Biochemist: The target is a nucleotidyltransferase family protein from unclassified Meiothermus.

Target sequence: MEFLSEQKRAALAELCREYGVVRLEVFGSAARGHDFGPDSDVDLLVRFAAGVNLGPWLSRYFELKERLEALLGRRVDLITDGGQLKPRFLEAIRNDRVLLYGEQNQAVA

Starting minibinder: MSAEEIVKKMAKEFERKARKFLRMQMGGDDDDDDDDDDDDDIKEVGRKLSKEYRELKEMVKKYLG

The two are predicted to dock like this:
């Protein structure tokens, strides 16, 4: 993944730990690569640990989004996965999801 | 109403909007069942809330903190 260097992967993992993230995936054009341009947003799917406190007025959610944008140098659309995502949405991104942080060890060549 | 009370009210209203936004992302129930364009609407709402969050953060620092 060209927008995410080895150094950025380490920083991304630290952000995830800091904000109680248990899984972070990229999907959409950034995951596909072939229709991802210099002005493309990065679509991320985030799952927070159970019981994590997102702070007053969800400040930690928006802070995480801003820090990910700074890290990646791009706008980020951050979608939360609380276990109730529509099945149609999950099916639409099934083959265009790449794990960035979490328990799966799937690699994308 | 004091500036402090106004800012606290703005923060409470923002939190209500942000929690609704999270429910929309997670596919929660809503009376408006126009989900053909949900992806575009959700991204636009997210961008507007990010801008509002930055403005609220500045006001909270100035008047409450």
């Amino acid at each position: 993944m060209e927008f995410l260097s080895e150094q950025k992967r380490a920083a991304l993992a630290e952000l995830c730990r800091e904000y109680g993230v248990v899984r972070l995936e990229v999907f959409g054009s950034a995951a596909r690569g072939h229709d991802f341009g210099p002005d493309s947003d990065v679509d991320l799917l985030v799952r927070f640990a159970a019981g994590v406190n997102l702070g007053p007025w969800l400040s930690r959610y928006f802070e995480l989004k801003e820090r990910l944008e700074a890290l990646l140098g791009r706008r980020v659309d951050l979608i939360t996965d609380g276990g109730q995502l529509k099945p149609r949405f999950l099916e639409a991104i099934r083959n265009d999801r790449v794990l960035l942080y979490g328990e799966q060890n799937q690699a994308v060549a | 109403m004091s500036a402090e009370e106004i800012v606290k009210k703005m923060a409470k209203e923002f939190e209500r909007k942000a929690r609704k936004f999270l429910r929309m992302q997670m596919g929660g129930d809503d009376d408006d069942d126009d989900d053909d364009d949900d992806d575009d609407d959700i991204k636009e709402v997210g961008r507007k809330l990010s801008k509002e969050y930055r403005e609220l953060k500045e006001m909270v620092k100035k008047y409450l903190g």

Structural biologist: None of these binders has been made or assayed; every structure and outcome is computed.

Biochemist: The first step is Y53F with K57R, in the binder's second helix. What do the old residues touch?

Structural biologist: Y53 lies against target W57, S59, F62 and E66, and K57 forms a salt bridge with E66. The modelled interface improves, so this becomes the parent. F53 reaches target E63, and R57 keeps the bridge. The largely aromatic patch may suit a ring without a hydroxyl, but either replacement could be responsible.

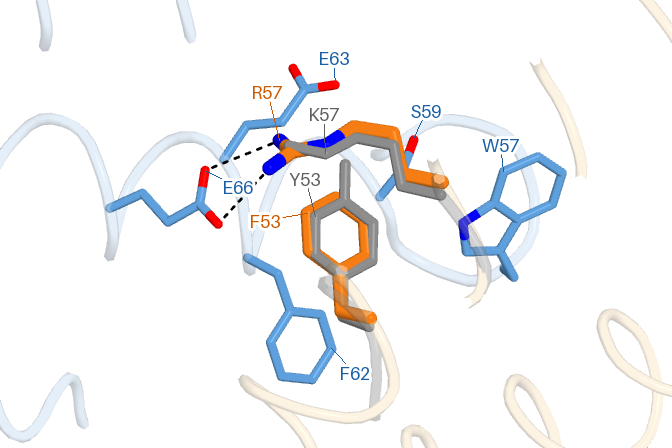
Y53F and K57R beside target W57, F62 and E66, with old side chains gray, new ones orange and target residues blue. Each close-up shows one of several predicted models, with close polar atoms joined by dashes; a bond that most other predictions lack is treated as absent in the text.

Biochemist: What about L22F with L49F?

Structural biologist: L22, in the first helix, touches target L58 and Y61; L49, in the second, touches F62. The pair ranks worse and is dropped. F49 still meets F62, but F22 trades Y61 for T80, and binder A18 loses target L58. The larger rings may disturb the fit.

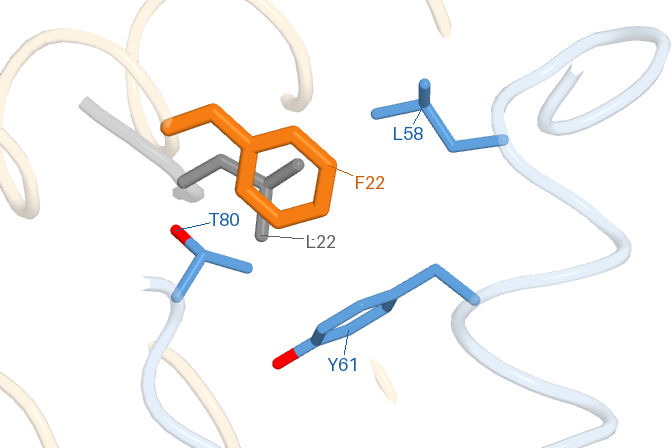
L22F with target L58, Y61 and T80.

Biochemist: And A11V with M26Y?

Structural biologist: A11, in the first helix, rests on target W57, and M26, in the connecting loop, on T80 and G82. The ranking is essentially unchanged, so the parent stays. Both new residues keep those partners, while binder V60 loses W57. Extra bulk seems to buy nothing.

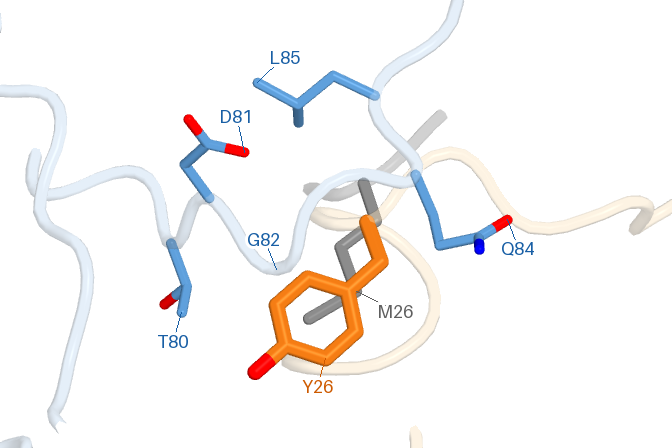
M26Y near target T80 and G82.

Biochemist: Suppose L49F comes with F53M?

Structural biologist: L49 meets target F62, and F53 covers W57, S59, F62 and E63. This scores far below the parent, with no reliable binding pose. Flexible methionine may be a poor substitute for a flat ring, though F49 is also suspect.

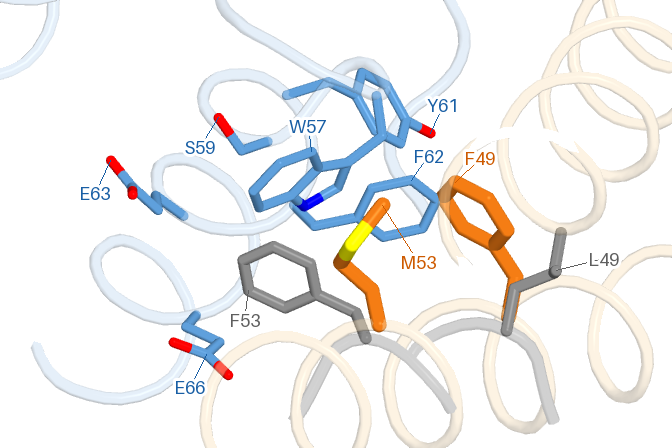
F53M and L49F laid onto the parent's pose, near target W57 and F62.

Biochemist: How do D39L and G65Q fare?

Structural biologist: Neither D39, in the second helix, nor the terminal G65 holds a steady contact. The modelled interface improves greatly, making this the new parent. L39 packs against target F27 and F89, while binder Q25 shifts to touch L85 and F89 and hydrogen-bond, backbone to backbone, with K86. Q65 finds no partner. Swapping a charge for leucine beside aromatic rings is the likelier cause, although it isn't isolated.

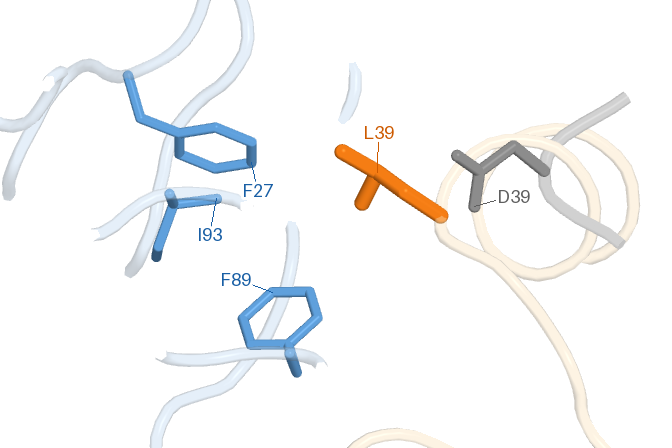
D39L with target F27, F89 and I93.

Biochemist: Next is R19H with G28E.

Structural biologist: R19, in the first helix, leans on target L58; G28, in the loop, has no lasting partner. The pair ranks much worse and is discarded. Neither new residue makes steady contact, and binder Q25 loses target L85, K86 and F89. Histidine may lack the reach, and the loop may need glycine's flexibility.

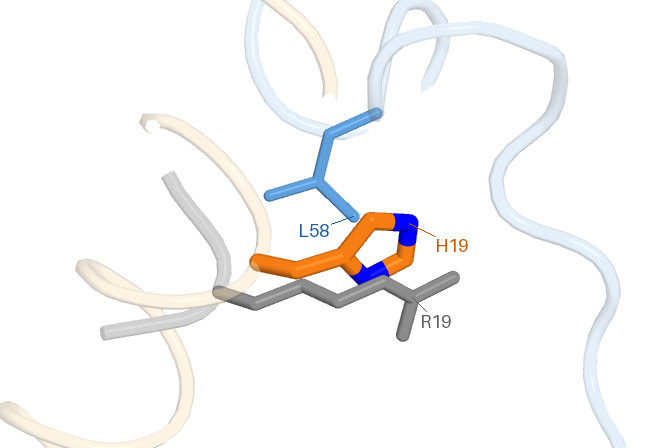
R19H beside target L58.

Biochemist: What happens with A3P and E15D in the first helix?

Structural biologist: A3 has no steady contact, and E15 lies along target W57. They are predicted to weaken binding sharply. P3 stays uninvolved. D15 still touches W57 and hydrogen-bonds to its backbone, but binder A18 loses target F62, and binder L22 loses Y61. The shorter acid may pull the helix out of position.

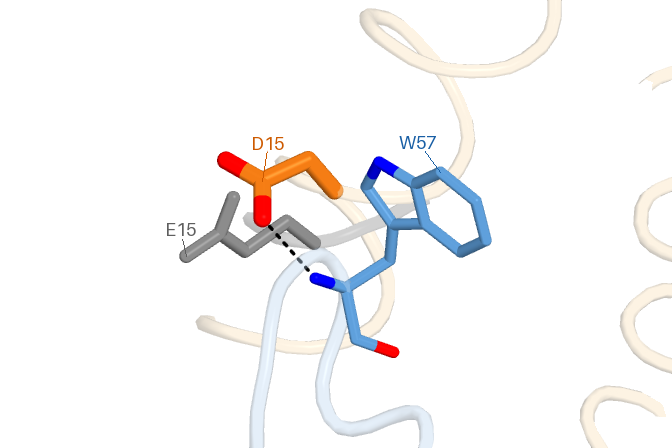
E15D beside target W57.

Biochemist: And E15D with G28E?

Structural biologist: In the parent, E15 touches target W57 and G28 is free. The modelled interface deteriorates badly. D15 makes the same hydrogen bond, E28 finds nothing, and binder A18 and L22 lose the same partners. A new salt bridge from binder D37 to target K86 evidently doesn't compensate.

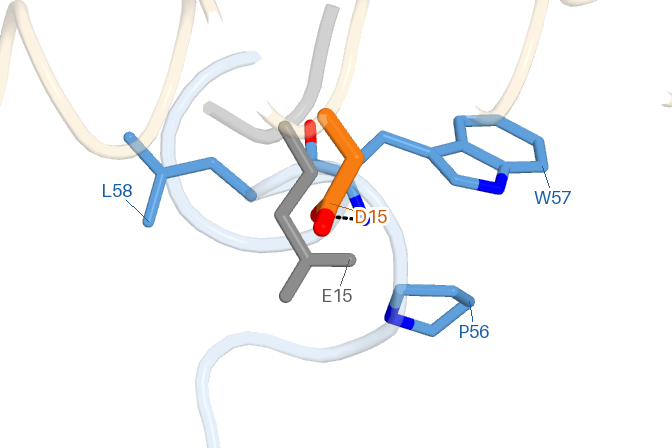
E15D with target P56, W57 and L58.

Biochemist: What if E15D is paired with K9M?

Structural biologist: K9, also in the first helix, has no regular partner, while E15 has target W57. This falls far below the parent in the ranking. M9 adds no contact, D15 bonds to W57's backbone, and binder Q25 lets go of target L85, K86 and F89. Suspicion falls on the recurring aspartate.

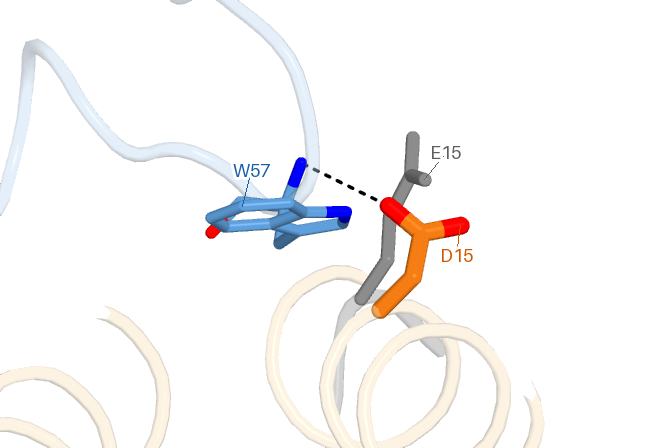
E15D against target W57.

Biochemist: How about Q25M with Q65G?

Structural biologist: Loop residue Q25 touches target I79, L85 and F89 and hydrogen-bonds to the backbones of T80 and K86; terminal Q65 is unengaged. The variant underperforms heavily in silico. G65 is unengaged too, while M25 settles on target Y61, I79 and T80 without those bonds. Methionine lacks glutamine's amide, which probably helps anchor the loop.

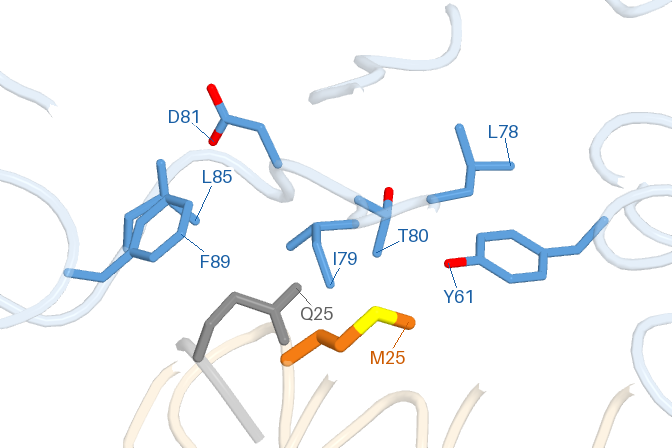
Q25M among target Y61, I79, T80, L85 and F89.

Biochemist: Then E15P with K43G?

Structural biologist: E15 rests on target W57. Binder K43, in the second helix, pairs with target D43 and touches D77. The result ranks far worse, and no trustworthy pose emerges. Proline and glycine both tend to destabilize helices, and glycine cannot keep the salt bridge, so either could be to blame.

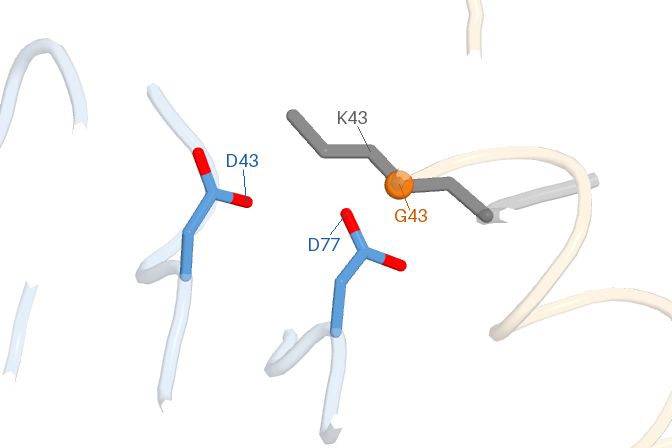
K43G laid onto the parent's pose, with target D43 and D77.

Biochemist: What do R19H and Q25M do together?

Structural biologist: R19 touches target L58, and Q25 holds the region around T80 and K86. They score below the parent. H19 loses L58, M25 moves toward target Y61, and binder G27 loses its backbone bond to target Q84. The contacts don't explain why this decline is milder than with either replacement's earlier pairing.

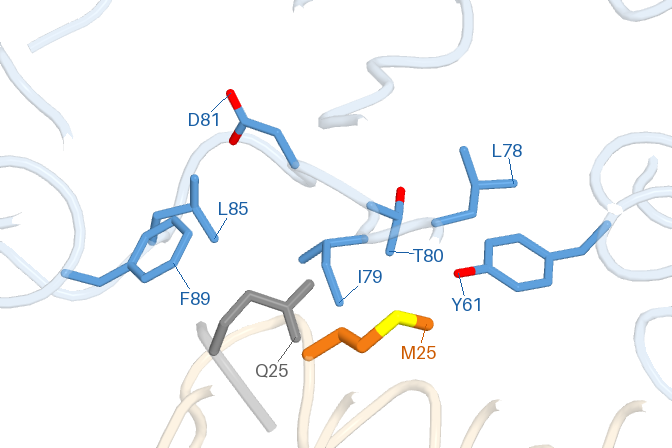
Q25M near target Y61, I79, T80 and L85.

Biochemist: And F14I with I42E?

Structural biologist: F14, in the first helix, packs against target W57 and F62; I42, in the second, only grazes I79 and F89. Predicted binding weakens drastically, and the pose becomes uncertain. Plausibly isoleucine can't match the ring's coverage, and glutamate puts a charge beside a greasy surface.

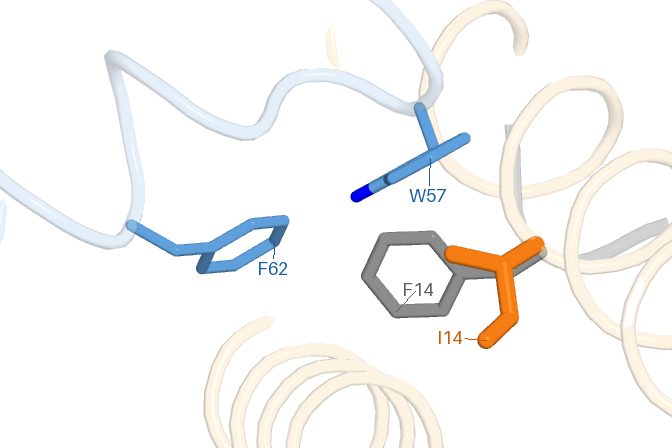
F14I with target W57 and F62.

Biochemist: What about E15D with D36A?

Structural biologist: E15 contacts target W57, while D36, in the loop, holds nothing steadily. This ranks well below the parent, a large drop. A36 makes no contact; D15 bonds to W57's backbone, and binder A18 and L22 lose target F62 and Y61. E15D never appears alone, but its poor showing with such different companions implicates it.

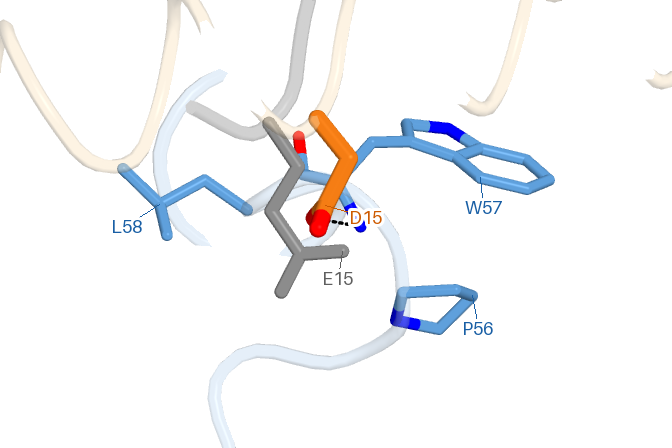
E15D near target P56, W57 and L58.

Biochemist: How does R19Y with R54E turn out?

Structural biologist: R19 lies on target L58, and R54, in the second helix, just brushes E66. The modelled interface deteriorates markedly. Y19 keeps L58, but E54 sits close to the like-charged E66, and binder Q25 loses target L85 and F89. Repulsion probably contributes, though the tyrosine isn't cleared.

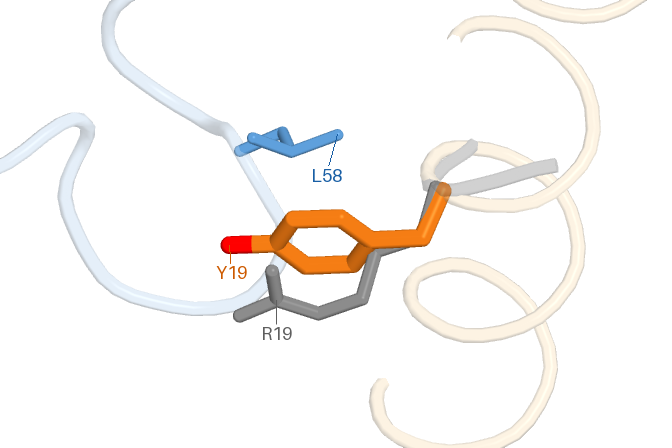
R19Y beside target L58.

Biochemist: And A18K with D36S?

Structural biologist: A18, in the first helix, nestles against target L58 and F62; D36 has no stable partner. The pair scores far lower, with no dependable pose. A long, charged lysine probably cannot fit that hydrophobic spot, although the serine's effect isn't separated.

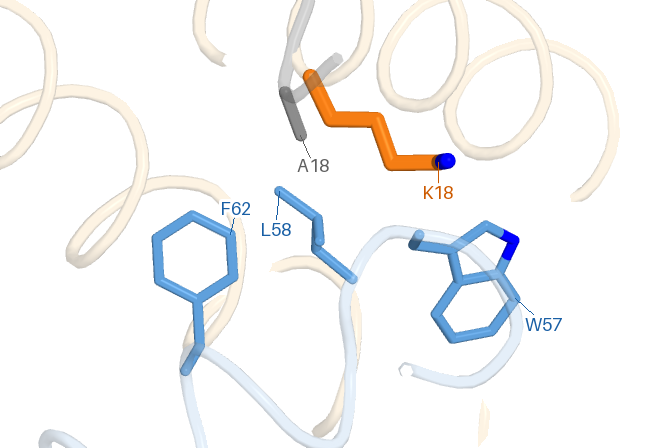
A18K with target W57, L58 and F62.

Biochemist: What of R47K with R57H, in the second helix?

Structural biologist: R47 bridges target D41 and D77, and binder R57 pairs with target E66. These replacements are predicted to weaken binding greatly. K47 keeps only D41, and H57 loses E66. Arginine's broad charged tip likely spans neighboring acids better than lysine, while histidine is shorter and mostly neutral.

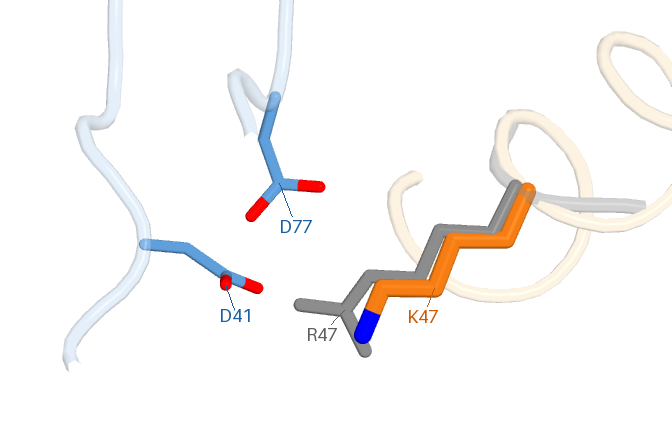
R47K with target D41 and D77.

Biochemist: And F14Y with F21M, in the first helix?

Structural biologist: F14 touches target W57 and F62, and F21 touches Y61. The variant substantially underperforms in silico. Y14 keeps its partners and M21 adds F62, but binder A18, L22 and Q25 lose target F62, Y61 and L85 respectively. The added hydroxyl or the missing ring may shift the helix.

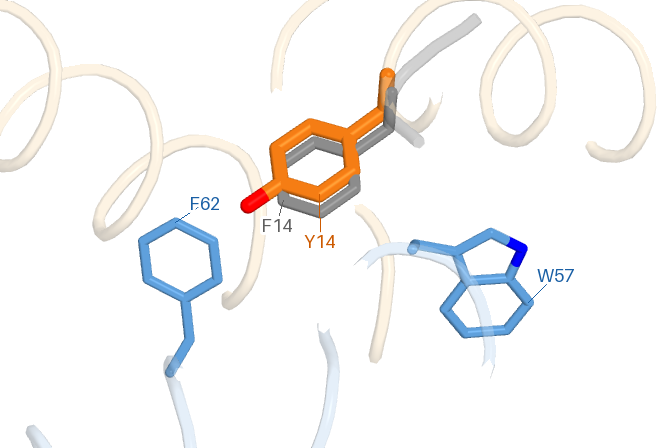
F14Y with target W57 and F62.

Biochemist: Which design ranks best overall?

Structural biologist: The one carrying Y53F, K57R, D39L and G65Q. It ranks far above the start, with a confidently predicted interface.

Final sequence: MSAEEIVKKMAKEFERKARKFLRMQMGGDDDDDDDDDDLDDIKEVGRKLSKEFRELREMVKKYLQ

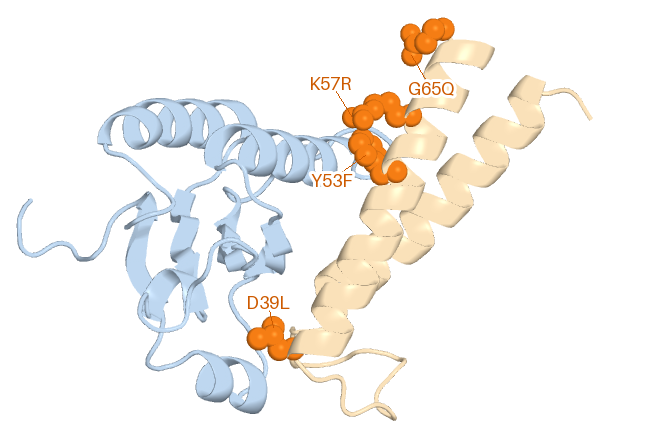
The final complex, with the target pale blue, the binder pale orange and side chains that differ from the start as orange spheres.

Biochemist: So what does this target want from a binder?

Structural biologist: The predictions favor hydrophobic cover for target W57, L58, Y61 and F62: phenylalanine at binder positions 14, 21 and 53, leucine at 22 and 49, and a small alanine at 18, flanked by the long side chains of E15 and R19. They favor binder L39 against target F27 and F89, and glutamine at 25 to hold the loop against the target's backbone. Binder K43, R47 and R57 supply positive charge for target D43, D41, D77 and E66.

Since replacements come in pairs, individual preferences remain inferences. Still, the models argue against aspartate at binder position 15, methionine at 25, bulk or charge at 18, proline or glycine within the contacting helices, and an acid facing target E66.